User: My starting design is an antibody Fv against the B component of the cellobiose-specific PTS enzyme II from Bacillota.

Target: MNVLLACSAGMSTSLLVAKMKEAAAELGVEAEIWAVAQDKALVEIEKADVLLVGPQMRFMKKKYEAKGKEVGVPVEIIDAVAYGRVDGMAVMKRALELADK

Starting design: VH: EVQLLESGGGLVQPGGSLRLSCAASGFTISSSVMSWVRQAPGKGLEWVSSIAINPKYKYYADSVKGRFTISRDNSKNTLYLQMNSLRAEDTAVYYCARLYSVYLTDYYEEPVWGQGTTVTVSS VL: QAVLTQPASLSASPGASASLTCTLRSGFRNRLRRVYWYQQKPGSPPQYLLRYFSDSDKQQGSGVPSRFSGSKDASANAGILLISGLQSEDEADYYCMIGHGTSDVFGGGTKLTVL

In silico complex, binder last:
Amino acid sequence: MNVLLACSAGMSTSLLVAKMKEAAAELGVEAEIWAVAQDKALVEIEKADVLLVGPQMRFMKKKYEAKGKEVGVPVEIIDAVAYGRVDGMAVMKRALELADK
Amino acid sequence: EVQLLESGGGLVQPGGSLRLSCAASGFTISSSVMSWVRQAPGKGLEWVSSIAINPKYKYYADSVKGRFTISRDNSKNTLYLQMNSLRAEDTAVYYCARLYSVYLTDYYEEPVWGQGTTVTVSS
Amino acid sequence: QAVLTQPASLSASPGASASLTCTLRSGFRNRLRRVYWYQQKPGSPPQYLLRYFSDSDKQQGSGVPSRFSGSKDASANAGILLISGLQSEDEADYYCMIGHGTSDVFGGGTKLTVL
């Protein structure tokens, strides 16, 4: 499963990716998880099964959703509480739910 | 040295049961996703079942759901496959495997396979 | 339709190169993924060769010669195992594998003959 994150960048994003990789291991899911900056997400989304968007990037939601609909990729804003707590398990479980649809 | 050693294969009649064991050494099975893969005579590899690091999460191929149960005993560092209601199409060599590394950050362990144990289901 | 498709057989001469393909089913929800490659010789268990997702996210198995390498062809939705400088001991069955949701999927395997 390929999970793309669009985040404003920084150490919090790298830690969330690491925590999501830990969660994928706990769940027994082979996952490729990576993060890109705002503009690169519109290109990279074609490689993803799911695009998750950082809460600080909410202003991009409509543009990302339009691209996601074009390429068949579900797009969702990461829950702000899970993002702030760096809750890799909650975010990874949500990614699985979205990809299953 | 990382090793996986399967046992418990044998000849069984249709409808019978077997329990396969896989003793792991050189790593802790509770730290890895563990899998069973089978290979029928002259055929390719078929994934059968996996158990996640969290043992609550267990997965099965459709062909074995409801008949096979994966489990592990962390104190013995051993993986199990309980096979019930065996059918002729279950005849295969059964491999215990760590099929892909699940890694944290920049660190991971590579895939490893056992030697296999043969299960023959025949009238 | 199989999720992963490999050609059943491939032949190449000693010293030449072989390109083994592993094609993900068209219309499948999952994109190109991390592809694992395994070698199996007659009477032996499979052995890990390498994995490939990108040039920056790949790994060679311990003791696997550098003449084995992975790549992908995005236009064909395929992973590729390249074996250069073919030797007689490279004659084997080759399997690709991916994670698919909560399960794992193998290709049907390619029998490589070195003539």

How does it sit on the target?

Advisor: The predictions give it no reliable placement. All structures and binding outcomes here are computational estimates, and none has been measured. HC and LC mark the binder's heavy and light chains, each numbered sequentially, and the template is the best design so far.

User: What does HC Tyr103 to Ser do?

Advisor: Without a settled starting pose, this CDR-H3 tyrosine has no contacts to assign. The mutant is expected to be a stronger binder and becomes the template. Serine makes no lasting target contact, so removing the bulky ring may simply help the loop fit.

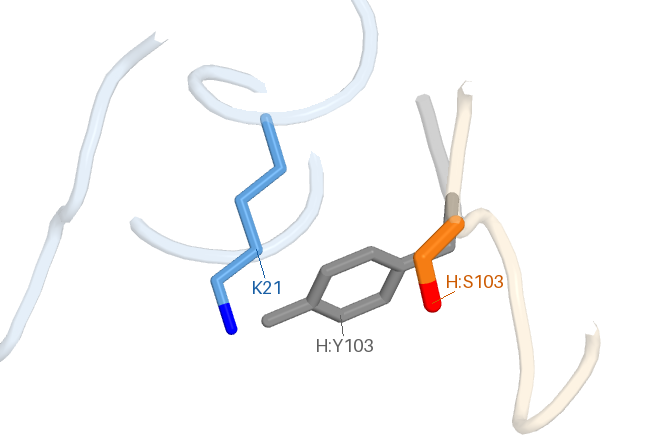
HC Tyr103 to Ser near target Lys21, with the old side chain gray, the new one orange and the target blue. In every panel, a dashed line is a polar contact in that particular model; the discussion ignores those that don't recur across predictions.

User: And LC Arg29 to Lys?

Advisor: This CDR-L1 arginine forms a salt bridge with target Asp49. Predicted binding is about the same, so the template stays. Lysine keeps the charge but only grazes target Asp49, Gly72 and Ala99, and LC Tyr36 loses its packing against target Glu30. That salt bridge seems dispensable.

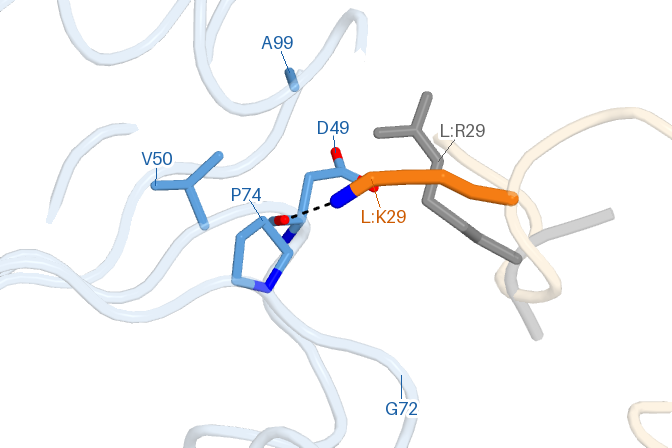
LC Arg29 to Lys, with target Asp49, Gly72 and Ala99.

User: What about HC Ile53 to Leu with LC Asp104 to Leu?

Advisor: The isoleucine, in CDR-H2, rests against target Ala25, while the CDR-L3 aspartate has no stable partner on the target. Together the mutations give what is expected to be a stronger binder, and both are kept. HC Leu53 still meets Ala25, and LC Leu104 gains no steady contact. HC Tyr100 now lies against target Gly28 and hydrogen-bonds to its backbone. Neither mutation can be credited alone.

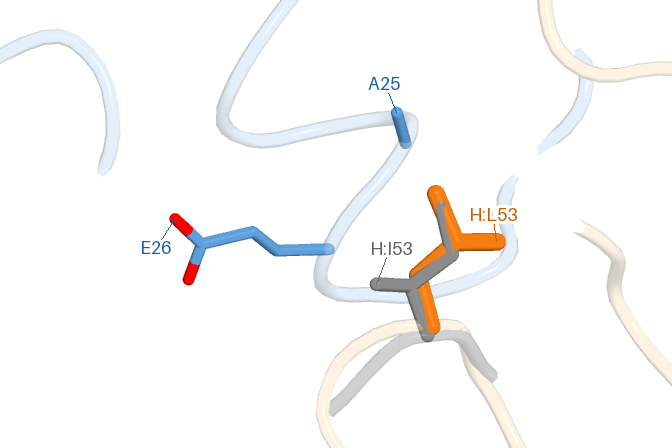
HC Ile53 to Leu, with target Ala25 and Glu26.

User: How does HC Ala52 to Gly fare?

Advisor: The alanine, also in CDR-H2, touches target Leu27. A stronger binder is expected, making this the template. Glycine only brushes target residues Ala25 to Gly28, but HC Leu53 gains a backbone-to-backbone hydrogen bond with Ala25. HC Tyr100 trades its packing on target Gly28 for Val29 and bonds to the Glu30 backbone. Losing the methyl group may let the loop settle against the end of the target helix.

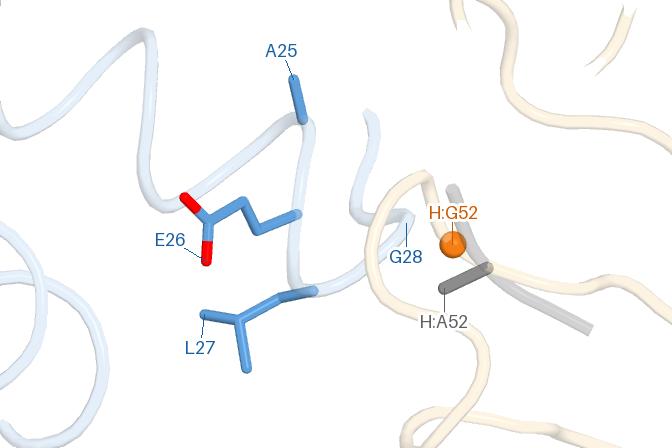
HC Ala52 to Gly, with target Ala25, Glu26, Leu27 and Gly28.

User: Suppose LC Arg33 to His comes with LC Phe53 to Asp?

Advisor: The CDR-L1 arginine pairs with target Asp49, and the CDR-L2 phenylalanine leans on target Asn2. This mutant is expected to be a far weaker binder and is dropped. It has no dependable pose. Losing a salt bridge while adding negative charge near an acidic surface could explain that, though the two effects are not separated.

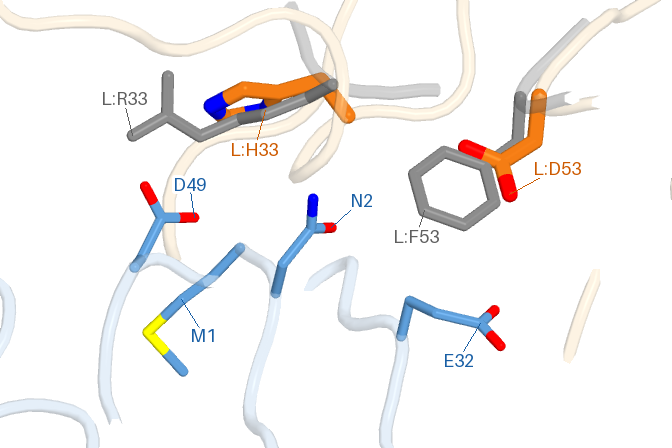
LC Arg33 to His and LC Phe53 to Asp, laid onto the template's pose, with target Asn2, Glu32 and Asp49.

User: What happens with HC Gly52 to Thr plus LC Arg31 to Tyr?

Advisor: The glycine skims the helix end, and the CDR-L1 arginine hydrogen-bonds to the backbone of target Gly72. The pair is expected to make a weaker binder, so neither is kept. Threonine bonds to the target's Glu26 backbone and presses on Leu27 and Gly28, while the tyrosine finds no steady partner. The pose shifts, and although some new packing appears, HC Leu53 loses its hold on target Ala25. Crowding at HC position 52 is plausible, but the lost arginine may also matter.

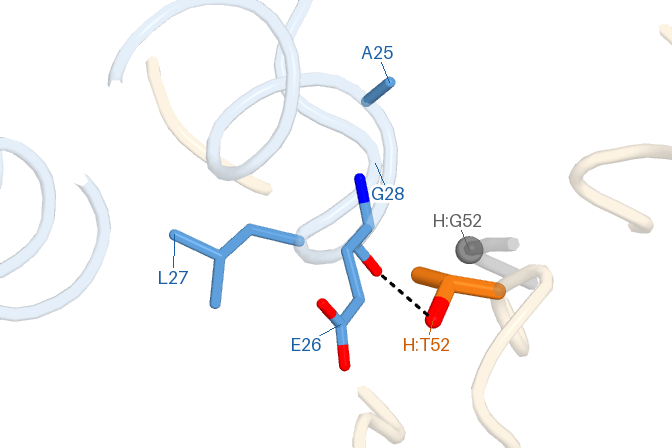
HC Gly52 to Thr, with target Ala25, Glu26, Leu27 and Gly28.

User: And LC Asn30 to Ile?

Advisor: This CDR-L1 asparagine has no consistent target contact. The mutant is expected to be a stronger binder and takes over as template. Isoleucine has none either, but target Glu26 gains a backbone hydrogen bond with HC Leu53 and packing from HC Tyr57. HC Tyr100 returns from target Val29 and Glu30 to Gly28, and LC Arg34 loses its salt bridge to Glu30. The benefit may be indirect, as these mixed changes do not clearly explain it.

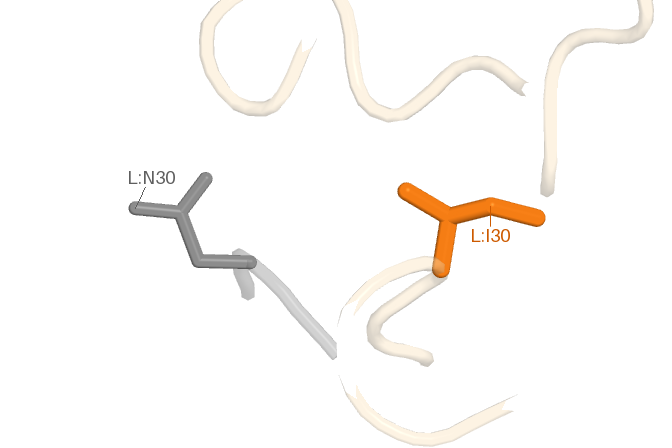
LC Asn30 to Ile, with the old binder laid onto the new pose and no target residue close enough to draw.

User: What does HC Val102 to Ile do?

Advisor: The valine, in CDR-H3, sits against target Ala25. Here a weaker binder is expected, and valine stays. Isoleucine still reaches Ala25, but HC Tyr100 stops packing against target Gly28, so the extra carbon may disturb the loop's fit.

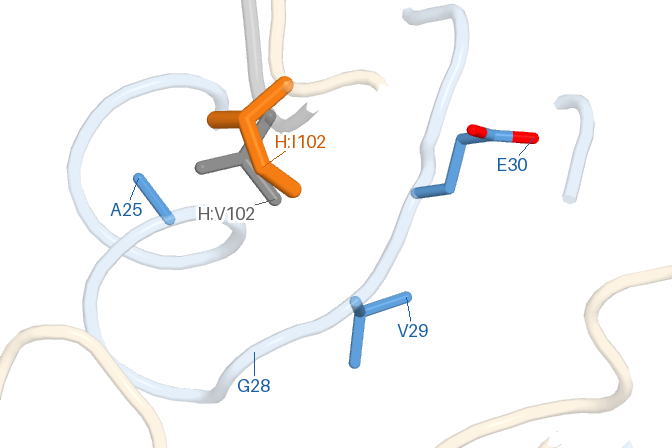
HC Val102 to Ile, with target Ala25, Gly28, Val29 and Glu30.

User: How about HC Leu53 to Gln?

Advisor: Leucine covers target Ala25, and its backbone bonds to those of Ala25 and Glu26. The mutant is expected to be a much weaker binder, leaving the template unchanged. Glutamine keeps the Ala25 contacts but loses the Glu26 bond, and HC Leu104 comes away from target Glu22 and Ala25. A polar amide probably suits this small nonpolar patch poorly.

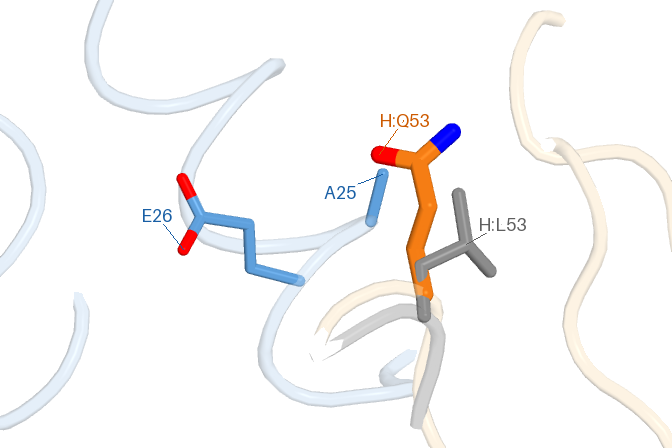
HC Leu53 to Gln, with target Ala25 and Glu26.

User: And LC Leu32 to Trp?

Advisor: This CDR-L1 leucine nestles against target Lys47 and Asp49. A far weaker binder is expected, so leucine remains. Tryptophan contacts target Glu46 and Lys47 and hydrogen-bonds to the Glu46 backbone, while LC Arg31 loses its own bond there. The large ring seems to displace a useful neighbor.

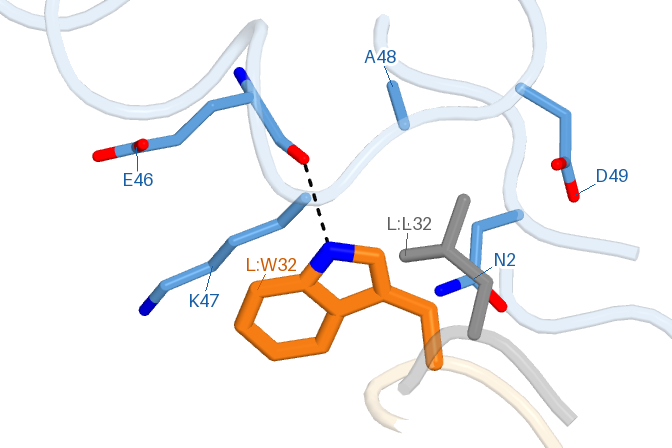
LC Leu32 to Trp, with target Glu46, Lys47 and Asp49.

User: What about combining HC Ser31 to Asp, LC Phe53 to Glu and LC Gly99 to Thr?

Advisor: The CDR-H1 serine and CDR-L3 glycine lack steady contacts, and the phenylalanine now just grazes target Asn2. This combination is expected to be a stronger binder, and all three enter the template. Only the threonine engages the target, packing against Glu30 and hydrogen-bonding to it. LC Arg34 regains its Glu30 salt bridge, though LC Asp57 comes near the similarly charged target Glu32.

Better pairing around Glu30 is a likely reason, but no mutant isolates it. Since an acid is tolerated at LC position 53 here, the earlier setback with aspartate there may owe more to losing LC Arg33.

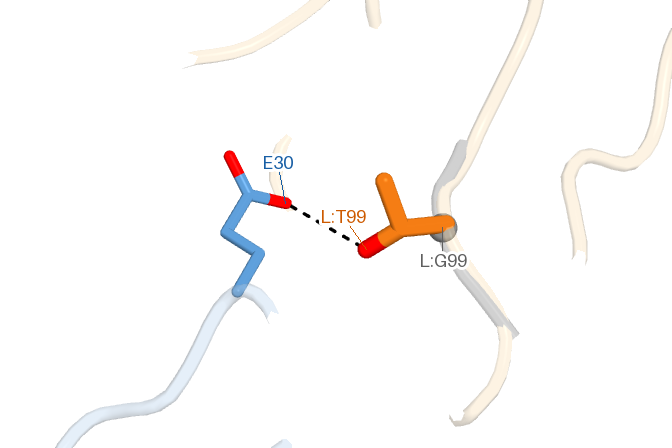
LC Gly99 to Thr, with target Glu30.

User: What does LC Arg34 to His do?

Advisor: This CDR-L1 arginine forms salt bridges with target Glu30 and Glu32. The mutant is expected to be a comparable binder, and the template stands. Histidine packs against Glu30 without either bridge, and HC Leu104 loses contact with target Ala25. LC Asp57 is no longer close to Glu32, so reduced repulsion may offset the losses.

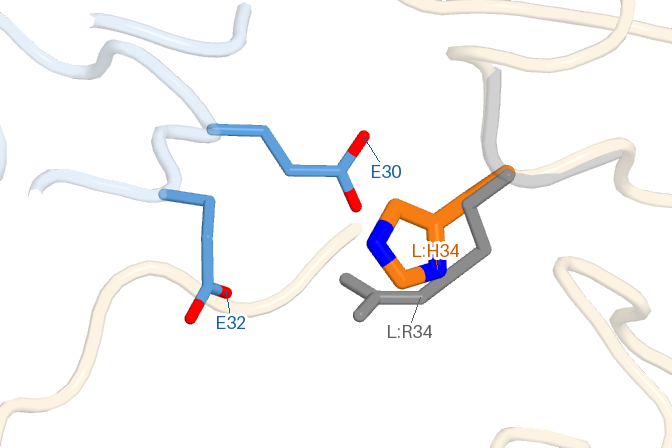
LC Arg34 to His, with target Glu30 and Glu32.

User: And HC Leu53 to Asn, HC Tyr57 to Glu and LC Arg34 to His together?

Advisor: The leucine holds target Ala25 and Glu26, and the arginine pairs with target Glu30 and Glu32. The CDR-H2 tyrosine lies across target Glu26, Leu27, Met89 and Lys93. The result is expected to be a far weaker binder and is set aside. No reliable pose emerges. Because the histidine alone changes little, suspicion falls on the HC mutations, which both remove nonpolar surface.

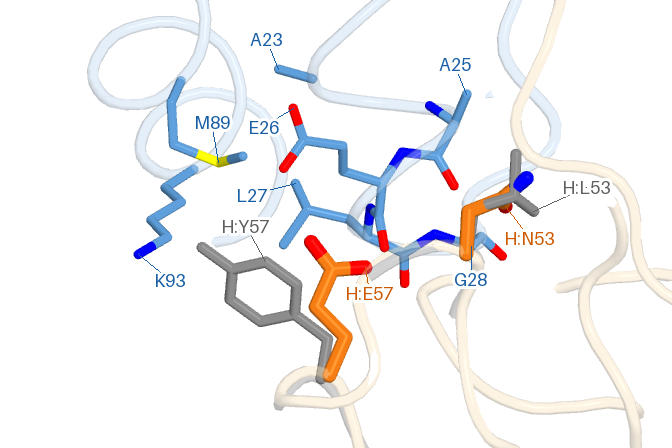
HC Tyr57 to Glu and HC Leu53 to Asn, laid onto the template's pose, with target Ala25, Glu26, Leu27, Met89 and Lys93.

User: What about HC Tyr57 to Glu alone?

Advisor: The ring spans that same patch, from target Glu26 and Leu27 to Met89 and Lys93. This mutant too is expected to be a much weaker binder, so tyrosine stays. The single mutation is enough to leave the pose uncertain. Glutamate probably cannot replace the ring's broad packing and may be repelled by Glu26.

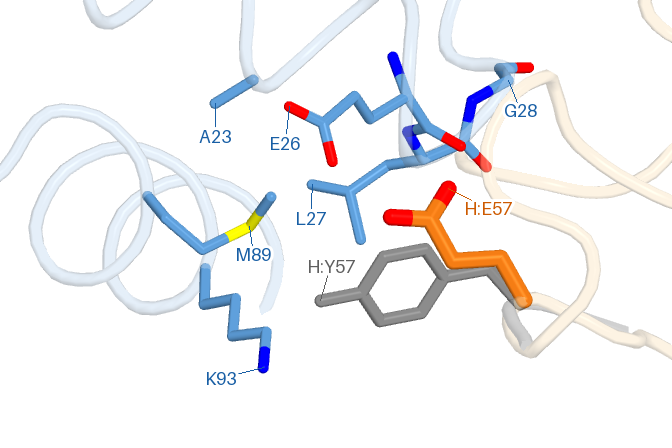
HC Tyr57 to Glu, laid onto the template's pose, with target Glu26, Leu27, Met89 and Lys93.

User: How does LC Arg29 to Lys fare on this template?

Advisor: The arginine now hydrogen-bonds to the backbones of target Glu46 and Ala48. Expected binding is again essentially unchanged, and arginine is retained. Lysine bonds to the backbone of target Val71 instead, suggesting that either long, positive side chain can serve.

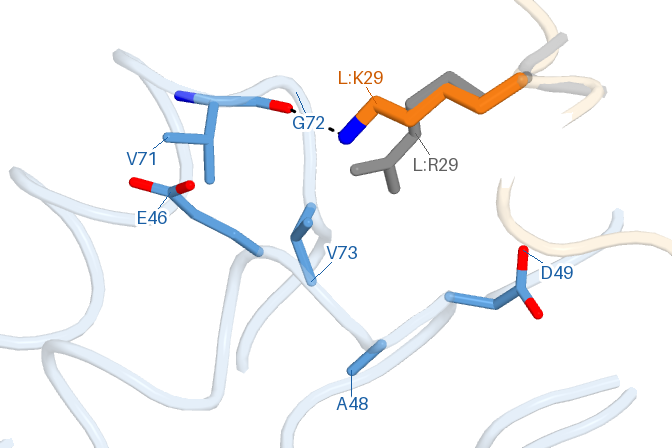
LC Arg29 to Lys, with target Glu46, Ala48 and Val71.

User: Which design ranks highest overall?

Advisor: The current template does, and it is expected to be a far stronger binder than the start, with a confidently modelled interface. Its HC carries Ser31 to Asp, Ala52 to Gly, Ile53 to Leu and Tyr103 to Ser. Its LC carries Asn30 to Ile, Phe53 to Glu, Gly99 to Thr and Asp104 to Leu.

Its sequence is: VH: EVQLLESGGGLVQPGGSLRLSCAASGFTISDSVMSWVRQAPGKGLEWVSSIGLNPKYKYYADSVKGRFTISRDNSKNTLYLQMNSLRAEDTAVYYCARLYSVSLTDYYEEPVWGQGTTVTVSS VL: QAVLTQPASLSASPGASASLTCTLRSGFRIRLRRVYWYQQKPGSPPQYLLRYESDSDKQQGSGVPSRFSGSKDASANAGILLISGLQSEDEADYYCMITHGTSLVFGGGTKLTVL

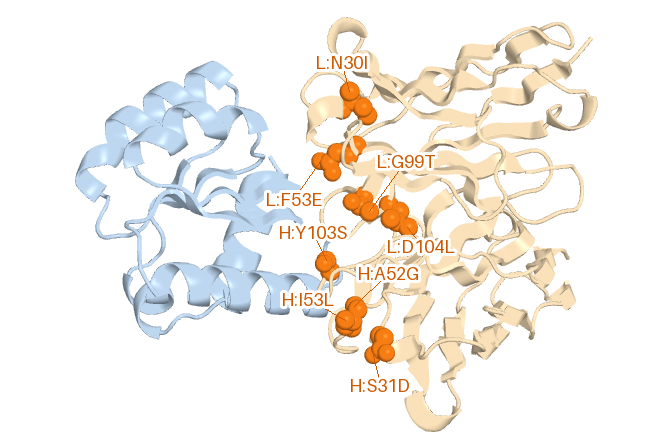
The final complex, with the target pale blue, the binder pale orange and side chains that differ from the start as orange spheres.

User: So what does this target want from a binder?

Advisor: The predictions favor a close HC fit around the target's helix end, from Ala25 to Gly28. That means aromatic Tyr57, nonpolar Leu53 and compact Val102, supported by packing from Leu104 and hydrogen bonds from Asn54, Tyr59 and Tyr100. Small residues are preferred at HC positions 52 and 103.

On the LC, they favor positive and hydrogen-bonding side chains facing the target's acids: Arg33 at target Asp49, with a modestly sized Leu32 beside it, and Tyr36 and Thr99 at target Glu30. LC position 29 accepts arginine or lysine, and position 34 arginine or histidine.

They argue against an acid at HC 57, a polar amide at HC 53, added bulk at HC 102 or LC 32 and, less certainly, a branched residue at HC 52 or loss of the charge at LC 33.